# Designing a minibinder for a DUF995 domain-containing protein

The target is a DUF995 domain-containing protein from Betaproteobacteria bacterium.

Target sequence: MLAALVVFVTPAQGELSWRSVRGADLPALFVDHELADGVHYAYQFRSDGTFTGFNMGKAIRGTWRIAGDEFCWTQPRRAAAEECFDVERSGSSIRLLRDGYEAFSAALTPVKRPSREGSPQ

Starting minibinder: PAPGESLVDRLLEGDEPDFERFLIRETRGMTARQVIALLLVRLEYIERARPEDGEEVAALAAFLRRVAEQLPPDAPPADLYRALAAYDEAQQ

This is the structural model for those sequences.
């Protein structure tokens, strides 16, 4: 009996349904990935808990961490304020939710080259 | 938000914590020229709130109109934001 090749090795590719990403799955989702909306911002996350990027033409640097089931980050314009989000994914699309509201909707894709500080899109 | 932020910062980030995210959502899919038209309207609001900034507002409005004339009709907003960042840096 030969199993079908497309036996659904990647049945979830291209689905439009949103799935929560939690706990131990969160670090791998962000490390060495870029969060970008293709127009306004792009941020690259590093394993050392830093991120760099651009937002509307200005260079941004900050820190990030996983706190339980949430992605958290601190941006320089609000140096004392950490923001935390629930994370949902559909393919390469990601939603960051705060208090039940979508705060960010963007693509989260692997960085094919070593992370570069200050690369705007 | 720090007191004394540049006019460009006030234009893009506003006085409220969520204005920047609102602006990003509302300008999705727009060209640079369409965003400029929106920002020119917003500059009138900023001037009304702080009339003492009138000369600075006029200078930025003139700059935005020049950018609109120089960019291709379909230029993406990233080109505008780059120009604004350079403008802001030149003011410092």
């Amino acid at each position: 009996m030969l199993a079908a090749l497309v036996v659904f090795v990647t049945p979830a590719q291209g689905e439009l349904s949103w799935r929560s990403v939690r706990g131990a799955d969160l670090p791998a989702l962000f490390v060495d990935h870029e969060l970008a909306d293709g127009v306004h911002y792009a941020y690259q996350f590093r394993s050392d808990g830093t991120f760099t990027g651009f937002n509307m033409g200005k260079a941004i640097r900050g820190t990030w961490r996983i706190a339980g089931d949430e992605f958290c980050w601190t941006q320089p314009r609000r140096a004392a304020a950490e923001e935390c989000f629930d994370v949902e994914r559909s393919g390469s699309s990601i939603r960051l939710l705060r208090d039940g509201y979508e705060a960010f909707s963007a693509a989260l894709t692997p960085v094919k080259r070593p992370s570069r500080e200050g690369s705007p899109q | 938000p720090a007191p004394g932020e540049s006019l460009v910062d006030r234009l893009l980030e506003g006085d409220e914590p969520d204005f920047e995210r609102f602006l990003i959502r509302e300008t999705r899919g727009m060209t640079a020229r369409q965003v400029i038209a929106l920002l020119l309207v917003r500059l009138e609001y900023i001037e009304r709130a702080r009339p003492e900034d009138g000369e600075e507002v006029a200078a930025l409005a003139a700059f935005l109109r020049r950018v609109a004339e120089q960019l291709p009709p379909d230029a993406p907003p990233a080109d505008l934001y780059r120009a604004l960042a350079a403008y802001d840096e030149a003011q410092q």

All structures and binding changes here are computed predictions, and none has been measured.

## Helix 2 and the loop that follows it

Weaker or stronger: the binder with G29P, in the loop after helix 2?

Result: Stronger, by prediction, and this mutant becomes the current lead. Neither residue touches the target consistently, so contacts do not explain the gain. Proline may help by stiffening the loop.

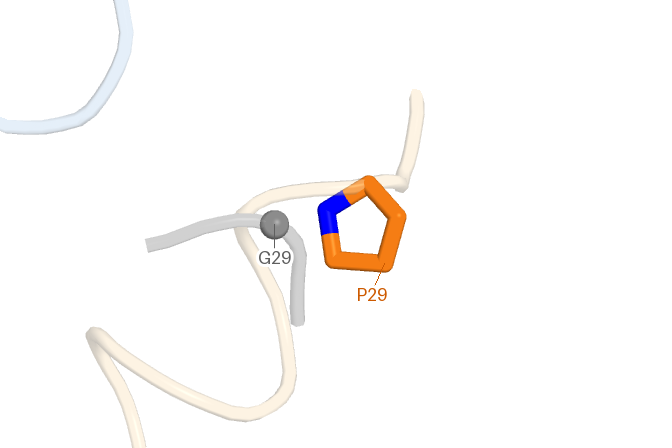
Binder substitution G29P, with no target residue near enough to draw; close-ups show old side chains in gray, new ones in orange and target residues in blue. These views use one predicted model apiece and draw its polar contacts as dashes; some don't hold up in repeat predictions, and the text doesn't count them.

Does E20F, in helix 2, improve complementarity with the target?

Result: No, predicted binding worsens. E20 lies against target M56, whereas F20 meets N55 in a shifted pose. Salt bridges form elsewhere, but binder A78 loses its hold on target V39, including a backbone hydrogen bond, and binder Y81 leaves target F54. The rearrangement, more than the ring itself, may be the cost.

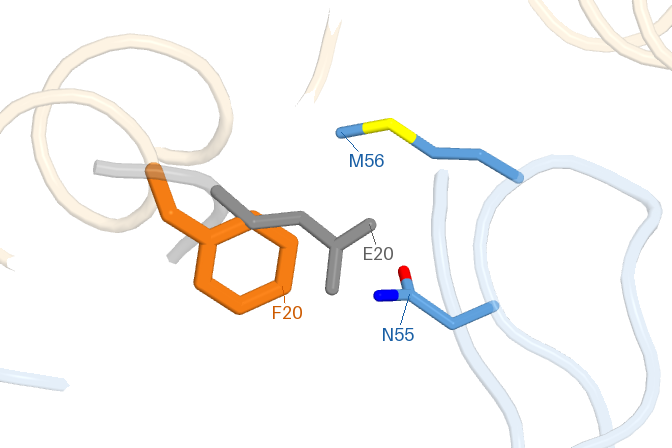
E20F near target N55 and M56, with the old binder overlaid on the new pose.

Suppose E20Y were introduced instead. What would happen to binding?

Result: It would likely improve, and this mutant becomes the current lead. Y20 keeps the contact with target M56, though binder I24 no longer rests against target H40. An aromatic ring plausibly suits the nonpolar methionine better than a charged glutamate does.

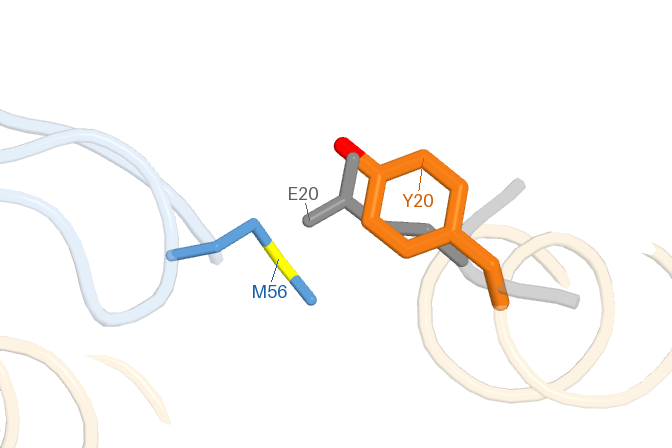
E20Y beside target M56.

Weaker or stronger: the binder with L23S, also in helix 2?

Result: Much weaker, the model predicts. L23 touches target M56, while the small, polar serine makes no lasting contact. The pose moves, binder Y20 and I24 also leave M56, and the I24 backbone loses its hydrogen bond to target H40. The leucine appears to hold together a hydrophobic cluster around M56.

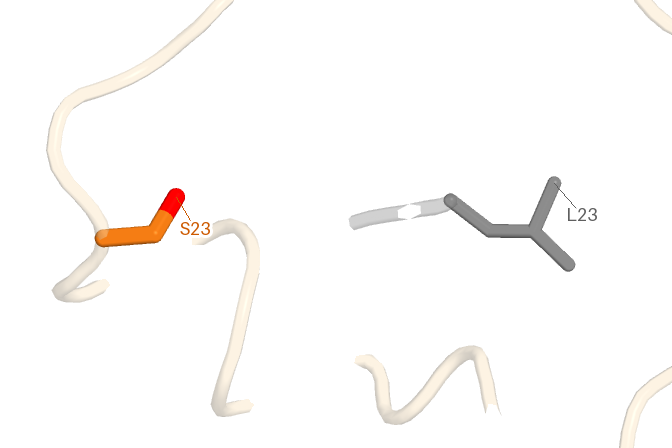
L23S, with the old binder overlaid on the new pose and no target residue near enough to draw.

## Around target V39 and M56

Does P77E, at the start of helix 5, improve complementarity?

Result: No, predicted binding worsens sharply. P77 sits against target V39, and with glutamate the model cannot place the binder reliably. Trading a compact, rigid ring for a flexible, charged side chain probably spoils this nonpolar contact.

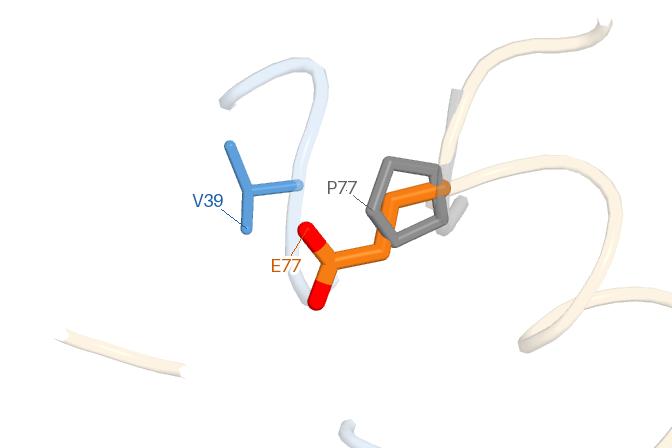
P77E beside target V39.

Suppose Y20M were introduced into helix 2. How would binding respond?

Result: It would probably weaken. M20 still reaches target M56, but the binder shifts. Binder L23 leaves M56, V8 leaves target G57, and the hydrogen bond from the I24 backbone to target H40 disappears. New salt bridges elsewhere do not compensate. A flexible methionine may brace this cluster less well than tyrosine.

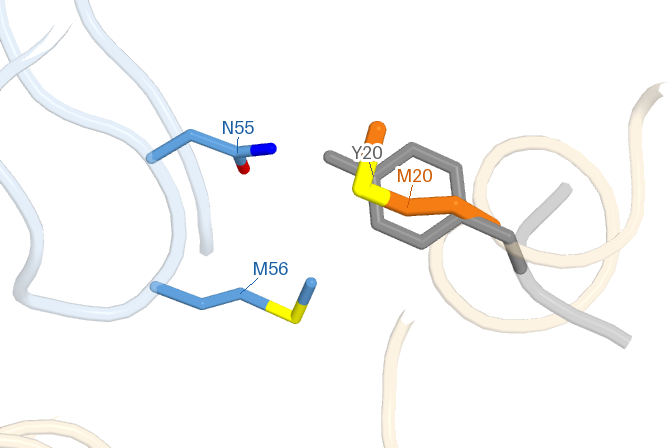
Y20M near target N55 and M56, with the old binder overlaid on the new pose.

Weaker or stronger: the binder with R28V, at the end of helix 2?

Result: Stronger in the model, making this mutant the current lead. R28 forms a salt bridge with target D37 and touches V39, and valine keeps only the V39 contact. Binder I24 regains target H40, and Y81 trades H40 for G57, which binder V8 leaves. A compact hydrophobic neighbor for V39 seems worth more than the salt bridge.

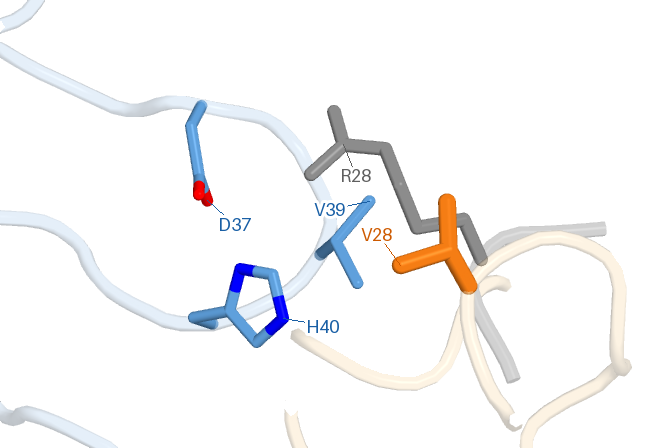
R28V with target D37, V39 and H40.

## Helix 5 and the surface around target F54 and M56

Does A85E, in helix 5, improve complementarity?

Result: No, binding is predicted to be far worse. A85 nestles against target G57, K58 and A59, forming a backbone-to-backbone hydrogen bond with G57. The mutant has no dependable bound arrangement. Backbones this close probably leave no room for glutamate, despite the positive K58 nearby.

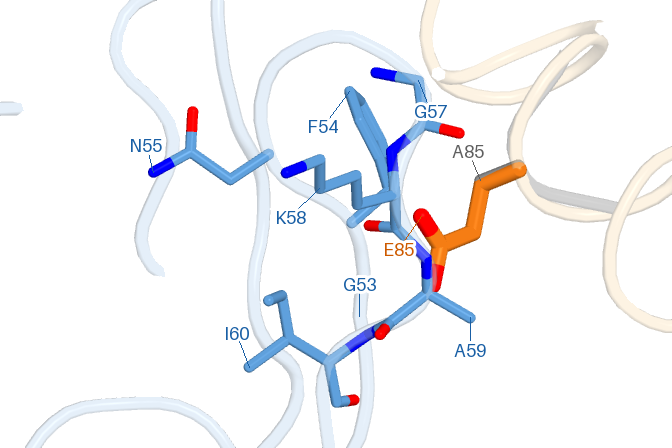
A85E near target F54, G57, K58 and A59, with the mutant overlaid on the earlier pose.

Suppose A78F were introduced into the same helix. What would happen to binding?

Result: It would probably weaken a great deal. A78 touches target G38, V39 and F54, and its backbone hydrogen-bonds to that of V39. F78 retains all of this and adds target A42, while binder D9 gains a salt bridge with target R77. The contacts do not explain the loss, though the ring may crowd a space suited to alanine.

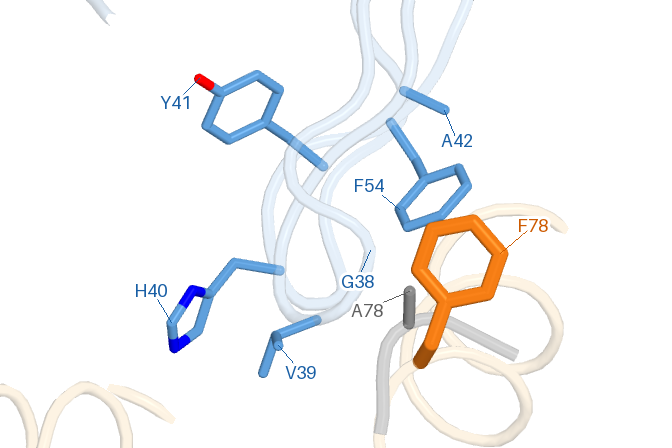
A78F among target G38, V39, A42 and F54.

Weaker or stronger: the binder with Y20F, back in helix 2?

Result: Neither, as predicted binding stays about the same, and the current lead keeps Y20. F20 also lies against target M56, although binder I24 loses touch with target H40. The hydroxyl therefore looks dispensable here. Phenylalanine fared worse earlier, with R28 present and a shifted pose, so its effect seems to depend on context.

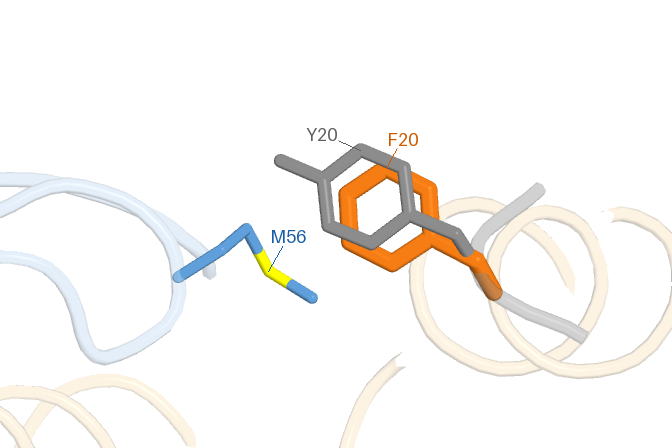
Y20F beside target M56.

Does Y81W, in helix 5, improve complementarity?

Result: No, computed binding worsens greatly. Y81 spans target F54, M56 and G57. W81 instead touches H40 and M56 and hydrogen-bonds to the V39 backbone. The pose shifts, and despite new contacts elsewhere, binder I24 loses its hydrogen bond to H40, V28 leaves V39 and A78 leaves G38. The larger ring seems to fit only by displacing its neighbors.

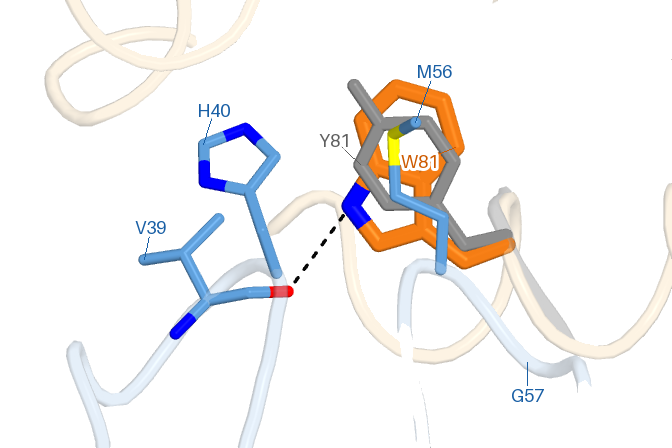
Y81W with target V39, H40, M56 and G57, the old binder overlaid on the new pose.

## Along target F54 to A59

Suppose D9L were introduced into helix 1. What would happen to binding?

Result: It would probably weaken. Aspartate and leucine both only graze target K58, so the contacts give no clear explanation. Losing a negative charge near that lysine may contribute.

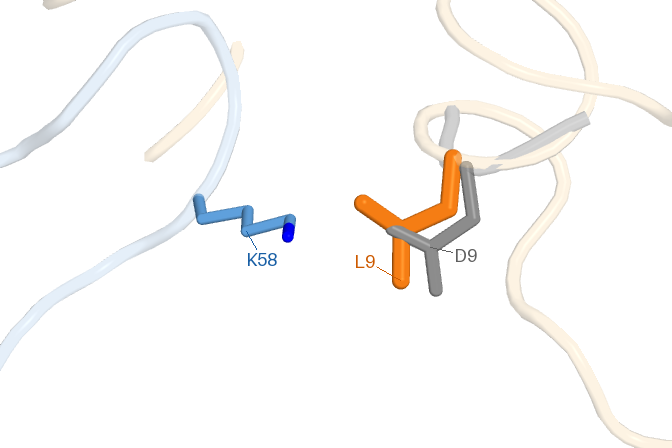
D9L near target K58.

Weaker or stronger: the binder with A85R, in helix 5?

Result: Far weaker, by prediction. The snug fit of alanine against target G57, K58 and A59 gives way to an uncertain pose. Since glutamate and arginine both do badly here, size is a likelier cause than the sign of the charge.

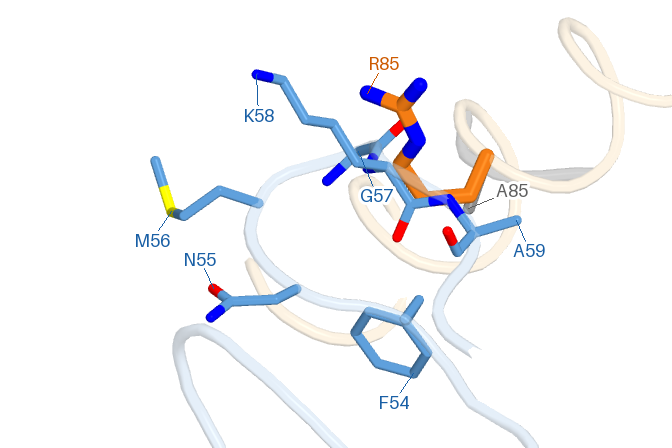
A85R near target F54, G57, K58 and A59, with the mutant overlaid on the earlier pose.

Does Y81L, one turn earlier, improve complementarity?

Result: No, predicted binding falls steeply, and the model settles on no reliable complex. Leucine is hydrophobic, but it probably lacks the reach and flat face with which tyrosine covers target F54, M56 and G57.

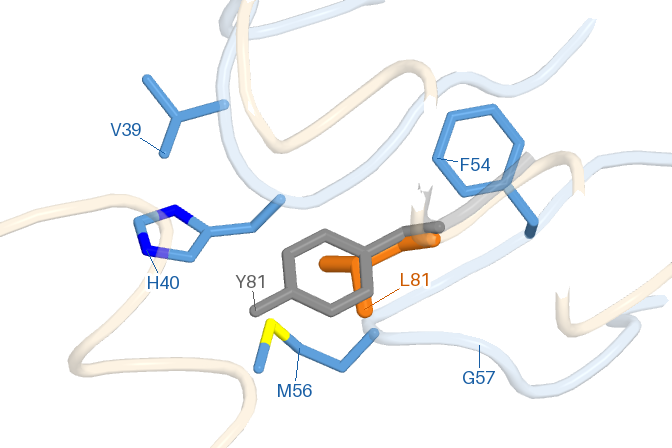
Y81L near target F54, M56 and G57, with the mutant overlaid on the earlier pose.

## In and around the target's D37 to H40 loop

Suppose P76A were introduced just before helix 5. What would happen to binding?

Result: Probably little change at all, and the current lead keeps P76. Either residue merely brushes target G38, and binder I24 slips off target H40 without apparent cost. This peripheral proline seems to matter less than its neighbor P77.

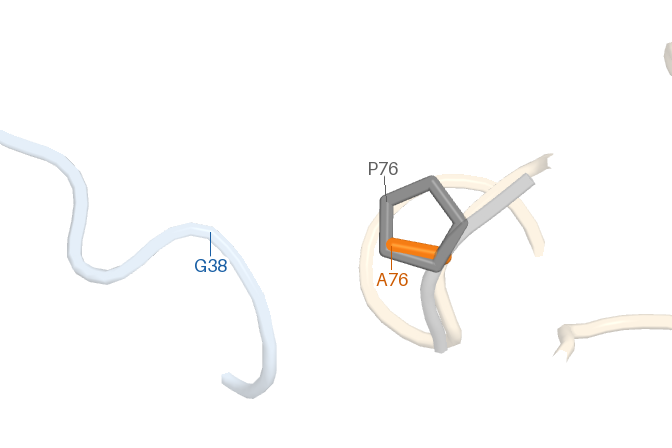
P76A near target G38.

Weaker or stronger: the binder with Y81R, in helix 5?

Result: Much weaker in the model, with no trustworthy placement on the target. Arginine would bring a charge to the largely nonpolar surface of target F54, M56 and G57. Together with the tryptophan and leucine mutants, this suggests the site favors a ring of tyrosine's size and shape.

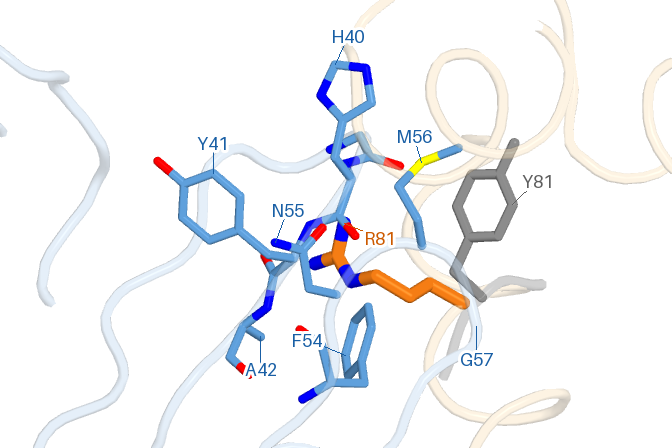
Y81R near target V39, H40, F54, M56 and G57, with the mutant overlaid on the earlier pose.

Does V28H, at the end of helix 2, improve complementarity?

Result: No, predicted binding worsens. H28 keeps valine's contact with target V39, touches D37 and hydrogen-bonds to its backbone. However, the pose shifts, and binder Y81 moves from target G57 back to H40. As with arginine, a polar link to D37 seems less useful than valine's compact fit.

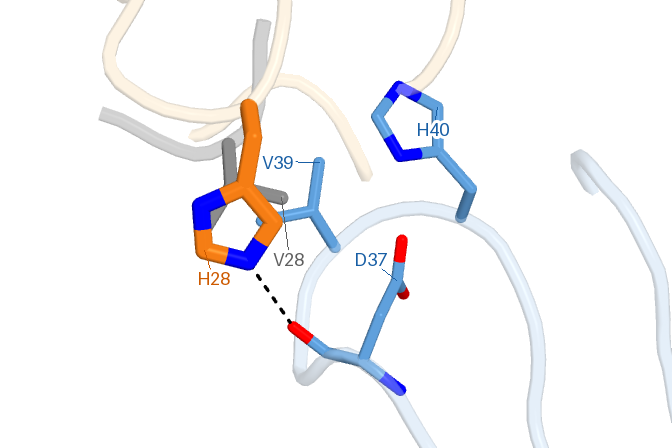
V28H with target D37, V39 and H40, the old binder overlaid on the new pose.

## The whole interface

The best design carries E20Y, R28V and G29P. It is predicted to bind far better than the starting minibinder, and its interface is modelled with confidence.

Final sequence: PAPGESLVDRLLEGDEPDFYRFLIRETVPMTARQVIALLLVRLEYIERARPEDGEEVAALAAFLRRVAEQLPPDAPPADLYRALAAYDEAQQ

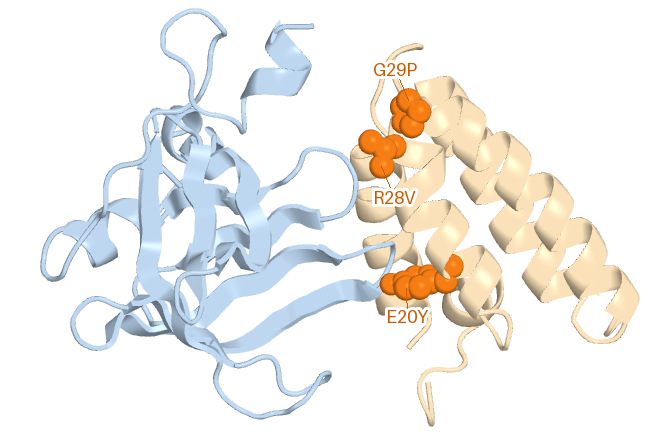
The final complex, with the target in pale blue, the binder in pale orange and side chains that differ from the start as orange spheres.

The predictions favor a binder that covers the target's nonpolar V39, F54 and M56 with helices 2 and 5. On helix 2, Y20, L23 and I24 cluster around target M56, and the I24 backbone hydrogen-bonds to target H40. Position 20 does best with an aromatic ring, most consistently tyrosine, and position 23 prefers leucine to a small polar residue. Position 28 favors compact, hydrophobic valine against target V39, followed by proline at 29, which makes no steady contact.

On helix 5, the predictions favor proline at 77 against target V39 and tyrosine at 81 across F54, M56 and G57. Positions 78 and 85 do best with alanine, probably because it lets their backbones hydrogen-bond to target V39 and G57 without crowding. Binder R82 touches target F54, and E89 meets A59 and forms a salt bridge with R61, though neither binder position is tested.

The models argue against bulk at 78 or 85, charged replacements at 77 or 81, a larger ring or an aliphatic side chain at 81, and leucine in place of D9. They also discourage chasing extra salt bridges or hydrogen bonds at the expense of the close fit around target V39, F54 and M56.